Mutating a nanobody against protoporphyrinogen IX dehydrogenase

The surface this nanobody covers combines loops, a strand and parts of helices, with polar and hydrophobic side chains close together. It belongs to the quinone-dependent protoporphyrinogen IX dehydrogenase from Bacteroidota. All structures and outcomes here are computed predictions, with no experiment behind them.

Target sequence: MNKTIIIYATVDGQTQKISQAIAQTLKSERCIVDLVRIDQLQESQVAHYDKIIVASSIRYGKHNKQIIDFINRNTPLLNTKKTAFVSVNLVARKVEKSSATTNPYVVKFIRKIAWKPTVIQVFAGRIDYKLYSLGDRLIIKLIMFITKGPMRSKEPIEYTNWDEVRQFSRDFAQL

Starting nanobody: QVQLVESGGGLVQPGRSLRLSCAASGYTSLRGTMAWYRQAPGKQRELVASIRSNGDAAYADSVKGRFTISRDNGKNTVYLQMNSLKPEDTAVYYCNVGSIYYWGQGTQVTVSS

Folding the sequences together gives this model.
């Protein structure tokens, strides 16, 4: 009975979609899976799971604060389990910044925490300029300007590699 | 646990070729982005080449056209073919798998007359 919980925080829904795809793949690998948003998590129940995935997007250069606080409060427990940290960010669309050792947000974050995940996975997100507040839109445009990406688009731009999402999930199921 | 083992380094003359290999154990297969980095004496580690699971590759400007990264998913191995080697390529070379967040011992490449 491999019981897994996926705890996620999302800004524009893409981390939710990625977490849902992870859950679907884990279920096909015979895992029992609960998928929970961080703001709906009953934290005392986490200890009952065999494996834990924590997923967060980036906003304003930082992972979600509730996710960070959860990690810091539960580091001793997390370090006793098979775990993964999943970061979703637009900079990861660039091949040279798409890994746990090369993504600037992930490298900075891992250095600051005491949790040692079994696996760290980075996925590129999605741009949909129509969904963003004015402030968020300006920040995303600045990031895209600096990283030489598209600063305007009428249509959503999907950077997530769904084959990699499914493969990560199959690999994690075998831990 | 996952272990990365780099191999294929050595001492060669300028203009010659070497092929580096990286094998991962403890995974069922190599997945995600794979990359080669190098660190010359007194310098910071720098990205040399990377390859995604779909085969998309990128190269540092200093090696473009001379180095080729490739992967063999059936053998859980990633390769770096290094042609037209220059003394400036002298470094310890490290491989990296996207979900692994630590470095191995690397393999020494020395290009000298």
């Amino acid at each position: 009975m491999n019981k897994t919980i996926i705890i996620y925080a999302t800004v524009d829904g893409q981390t939710q979609k990625i977490s849902q795809a992870i859950a679907q793949t884990l279920k096909s690998e015979r895992c029992i899976v609960d998928l929970v948003r961080i703001d709906q998590l009953q934290e005392s129940q986490v200890a009952h799971y065999d494996k834990i995935i924590v997923a967060s997007s980036i906003r304003y250069g930082k992972h979600n604060k509730q996710i960070i606080d959860f990690i810091n409060r539960n580091t001793p427990l997390l370090n006793t389990k098979k775990t993964a940290f999943v970061s979703v960010n637009l900079v990861a669309r660039k091949v040279e910044k798409s890994s746990a050792t090369t993504n600037p947000y992930v490298v900075k974050f891992i250095r600051k925490i005491a949790w040692k995940p079994t696996v760290i996975q980075v996925f590129a997100g999605r741009i949909d300029y129509k969904l963003y507040s004015l402030g968020d839109r300006l920040i995303i445009k600045l990031i895209m300007f600096i990283t030489k990406g598209p600063m305007r688009s009428k249509e959503p731009i999907e950077y997530t590699n769904w084959d990699e999402v499914r493969q990560f999930s199959r690999d994690f199921a075998q831990l | 646990q996952v272990q990365l083992v780099e191999s294929g380094g050595g001492l060669v003359q300028p203009g010659r070729s070497l092929r580096l290999s990286c094998a991962a154990s403890g995974y069922t297969s190599l997945r995600g982005t794979m990359a080669w980095y190098r660190q010359a004496p007194g310098k910071q580690r720098e990205l040399v080449a990377s390859i995604r699971s779909n085969g998309d590759a990128a190269y540092a400007d200093s090696v473009k056209g001379r180095f080729t990264i490739s992967r063999d998913n059936g053998k859980n191995t990633v390769y770096l073919q290094m042609n037209s080697l220059k003394p400036e390529d002298t470094a310890v070379y490290y491989c990296n798998v996207g979900s692994i967040y630590y470095w191995g011992q690397g393999t020494q490449v020395t290009v000298s007359s």

Residues are numbered sequentially along each chain, without an antibody numbering scheme. Each round mutates the nanobody and compares the result with the template, the best design so far.

Problem: How does G98R, in CDR3, affect the starting template?

Solution: It ranks worse. The binder's G98 makes a backbone-to-backbone hydrogen bond with target A100, and the arginine variant has no reliable pose. So close an approach may leave little room for a long side chain.

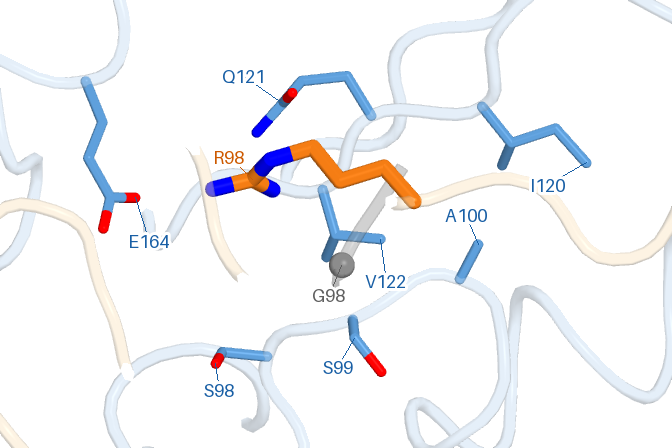
G98R near target S99, A100 and I120, with the old side chain gray, the new one orange and target residues blue. These views use one predicted model apiece and draw its polar contacts as dashes; a bond that most other predictions lack is treated as absent in the text.

Problem: What follows from Y101L, in CDR3?

Solution: The ranking is essentially unchanged, so the template stays. Tyrosine hydrogen-bonds to the backbone of target P117 and rests against I120. Leucine cannot make that bond but meets both I110 and I120, and binder Y37 gains hydrogen bonds to target T101. Gains and losses appear to cancel.

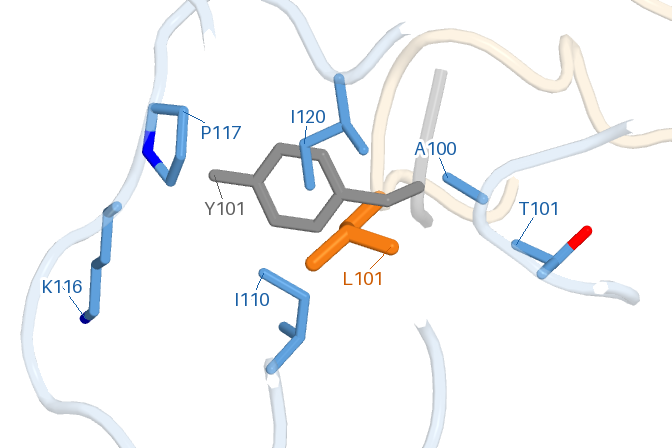
Y101L beside target I110, P117 and I120.

Problem: How does R31G+N96F, in CDR1 and CDR3, compare?

Solution: The pair is predicted to diminish binding. In the template, R31 hydrogen-bonds to target Q167, and N96 to target S99 and T101. Neither new side chain can make such bonds, and no dependable pose emerges. Either mutation could be responsible.

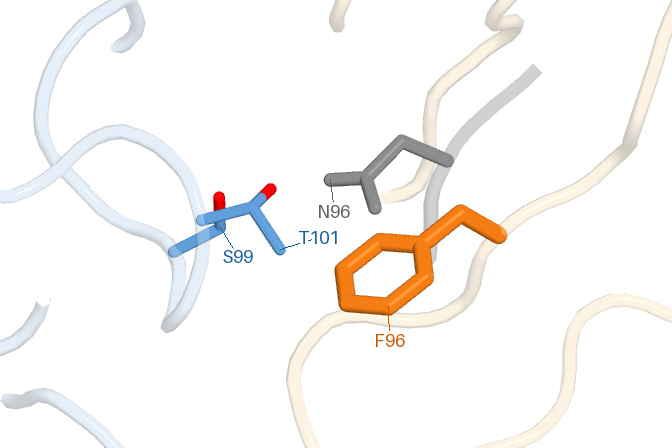
N96F beside target S99 and T101.

Problem: What is the effect of R52G+S53N, in CDR2?

Solution: This variant ranks far worse and cannot be placed with confidence. Both original residues only graze target E164, with S53 also near N161. Such light contacts do not explain the drop, though losing a positive charge near a glutamate may contribute.

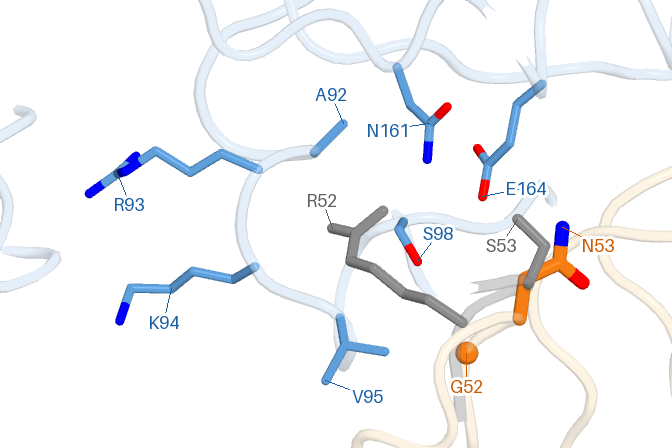
R52G+S53N near target V95, N161 and E164.

Problem: How does S53Y+Y101R, in CDR2 and CDR3, fare?

Solution: It is predicted to destabilize the complex greatly. The pose becomes uncertain. Arginine brings charge to where Y101 lies against target I120, while tyrosine adds bulk near target N161 and E164. The two effects cannot be separated.

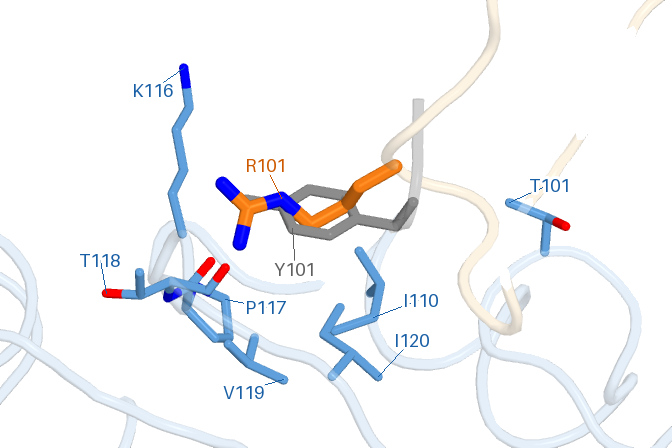
Y101R, overlaid on the template's pose, near target I110, P117 and I120.

Problem: What does S99G, in CDR3, do?

Solution: It is predicted to boost binding and enters the template. Glycine keeps serine's backbone hydrogen bond with target I120. Binder S29 now meets target D171, T33 meets target S99, and Y37 bonds to the backbone of target T101, while the bonds from N96 to target S99 and from G98 to target A100 disappear. A more flexible loop may let the nanobody settle differently.

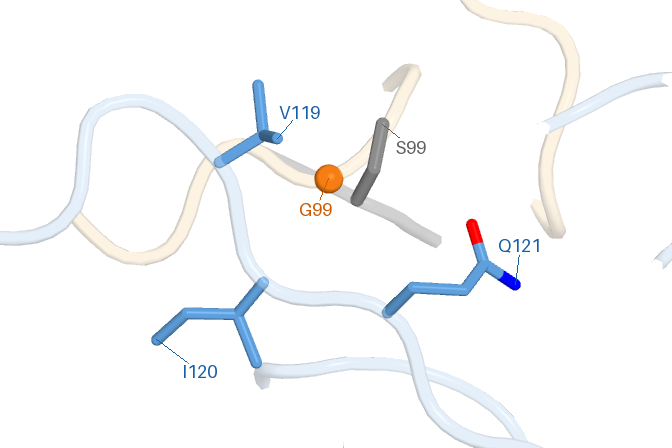
S99G beside target V119, I120 and Q121.

Problem: Where does Y27R, in CDR1, rank?

Solution: It ranks far worse. Tyrosine lies against target V119, whereas the arginine variant finds no convincing placement. A flexible, charged side chain is probably a poor substitute for a ring on this hydrophobic spot.

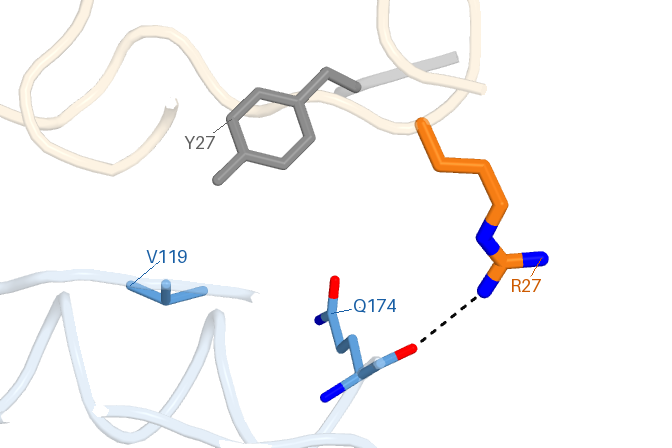
Y27R near target V119 and Q174.

Problem: What comes of I51L, in CDR2?

Solution: A large loss of binding is predicted, with no trustworthy pose. I51 only brushes target V95, so the contacts offer little explanation. The different branching might disturb the support of CDR2.

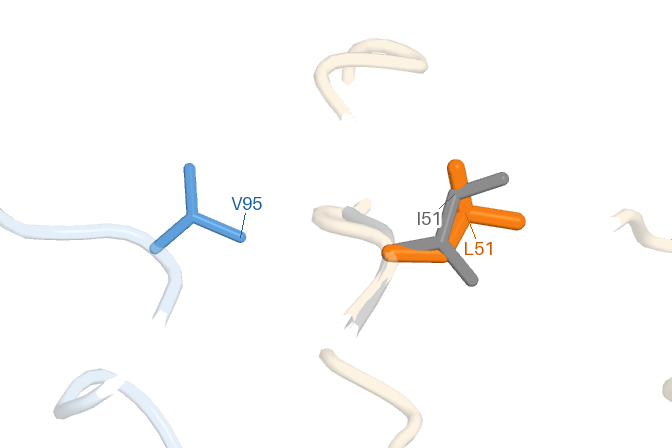
I51L, overlaid on the template's pose, near target V95.

Problem: How does G32Q+I100P, in CDR1 and CDR3, compare?

Solution: The pair ranks far better and joins the template. G32 has no steady partner, but glutamine reaches target Q121 and hydrogen-bonds to it. Proline sits against target T101, which isoleucine only skims, and may stiffen the loop. The gain comes despite lost bonds from binder G99 to target I120 and from Y101 to target P117. Neither mutation can be credited alone.

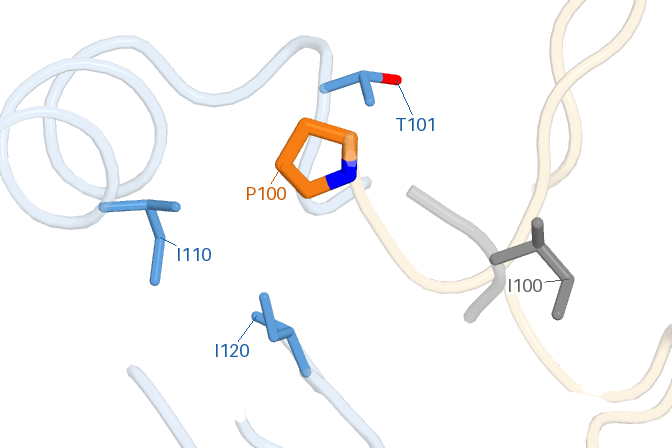
I100P, with the old binder overlaid on the new pose, near target T101, I110 and I120.

Problem: What happens with A58G, in CDR2?

Solution: It is predicted to destabilize the complex. Alanine fits against target V95 and E96, while glycine retains only a faint contact with V95. Even a methyl group seems to fill useful space here.

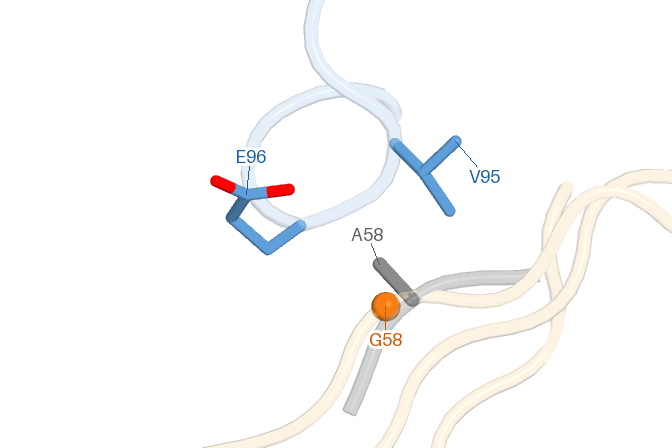
A58G beside target V95 and E96.

Problem: How does Y27L, in CDR1, fare?

Solution: The variant ranks worse. In this template tyrosine leans on target L175, but leucine holds no steady contact, and a new bond from binder Q32 to the backbone of target I120 does not compensate. With arginine also ranking worse, the ring's shape seems to matter beyond its hydrophobicity.

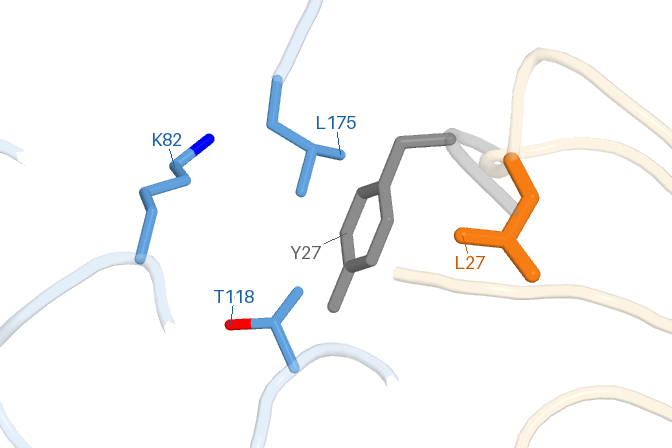
Y27L near target T118 and L175.

Problem: What does G99S, restoring the serine in CDR3, do?

Solution: It is predicted to stabilize the complex and is carried forward. Glycine lightly touches target A100, T101 and I120, and serine only T101, but binder P100 now nestles against I120. The preference at position 99 apparently depends on context: beside proline, serine may position the loop better.

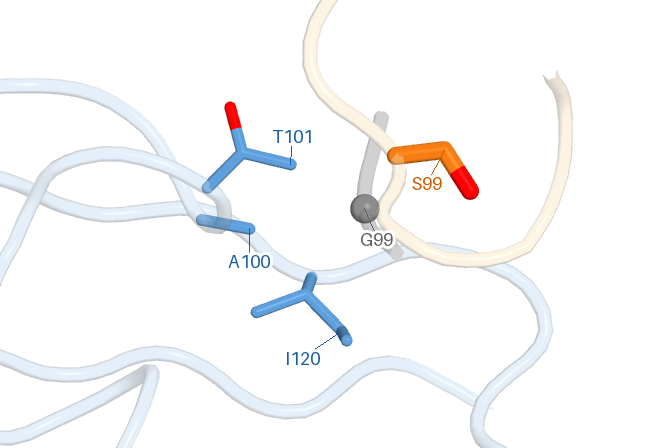
G99S near target A100, T101 and I120.

Problem: What is the effect of S29F+Y101W, in CDR1 and CDR3?

Solution: The pair is predicted to boost binding and becomes part of the template. Phenylalanine gives up serine's hydrogen bond to target D171 and lies among target V119, F168, D171, F172 and L175, a largely hydrophobic patch suited to a ring. Tryptophan keeps tyrosine's contacts with target I110 and K116, loses I120, and hydrogen-bonds to the P117 backbone. Binder T28 also meets D171. Either mutation, or both, may supply the gain.

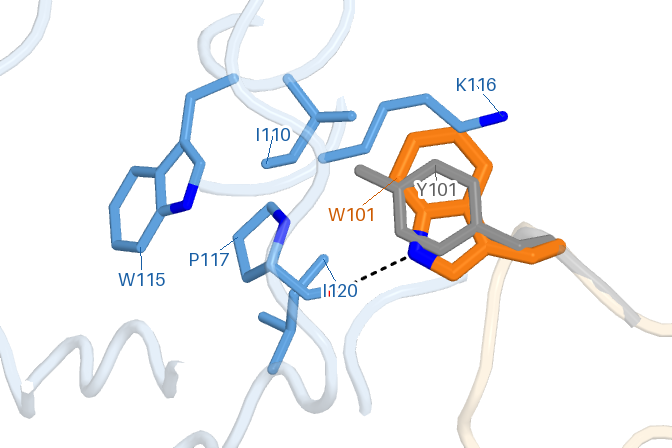
Y101W beside target I110, K116, P117 and I120.

Problem: How does F29L+R52N, in CDR1 and CDR2, compare?

Solution: It ranks far worse, leaving the pose unresolved. Leucine offers less surface than F29 to the patch around target F168. R52 now forms a salt bridge with target E164, bonds to the A92 and R93 backbone and rests on V95, a role that short, neutral asparagine is unlikely to fill. Their separate effects are unknown.

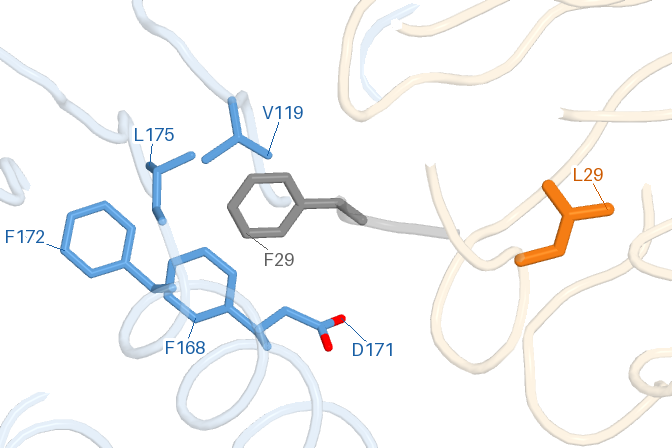
F29L, overlaid on the template's pose, near target V119, F168, F172 and L175.

Problem: What follows from R52L, in CDR2?

Solution: It is predicted to diminish binding sharply. Leucine can make neither the salt bridge nor arginine's hydrogen bonds, and the nanobody adopts a different pose, with L52 against target H48. This single mutation suggests that R52 anchors the binder, consistent with the glycine and asparagine variants.

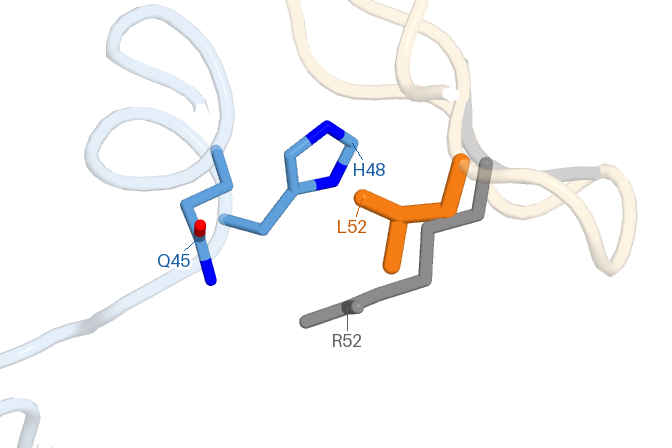
R52L, with the old binder overlaid on the new pose, near target Q45 and H48.

The best design overall carries S29F+G32Q+I100P+Y101W. It ranks far better than the start, and its interface is predicted with confidence.

Final nanobody: QVQLVESGGGLVQPGRSLRLSCAASGYTFLRQTMAWYRQAPGKQRELVASIRSNGDAAYADSVKGRFTISRDNGKNTVYLQMNSLKPEDTAVYYCNVGSPWYWGQGTQVTVSS

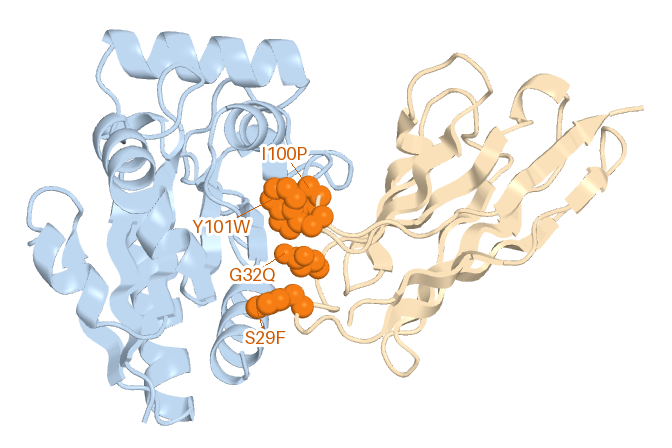
The final complex, with the target pale blue, the binder pale orange and side chains that differ from the start as orange spheres.

For this target, the predictions favor arginine at binder position 52, reaching target E164 and the A92 and R93 backbone. They favor aromatic rings at 27, and at 29 on the patch around target F168, though F29 is never varied alone. Position 101 takes a large, uncharged side chain facing target I110, with tryptophan also bonding to the P117 backbone.

Glutamine at 32, bonding to target Q121, and proline at 100, against target T101 and I120, are favored as a pair, with serine at 99 in that setting. Binder Y37 and N96 supply hydrogen bonds to target T101, and A58 fits against target V95 and E96. The predictions argue against replacing R52 or Y27, removing the methyl at 58, putting arginine at 98, or assuming that a swap as mild as I51L is harmless.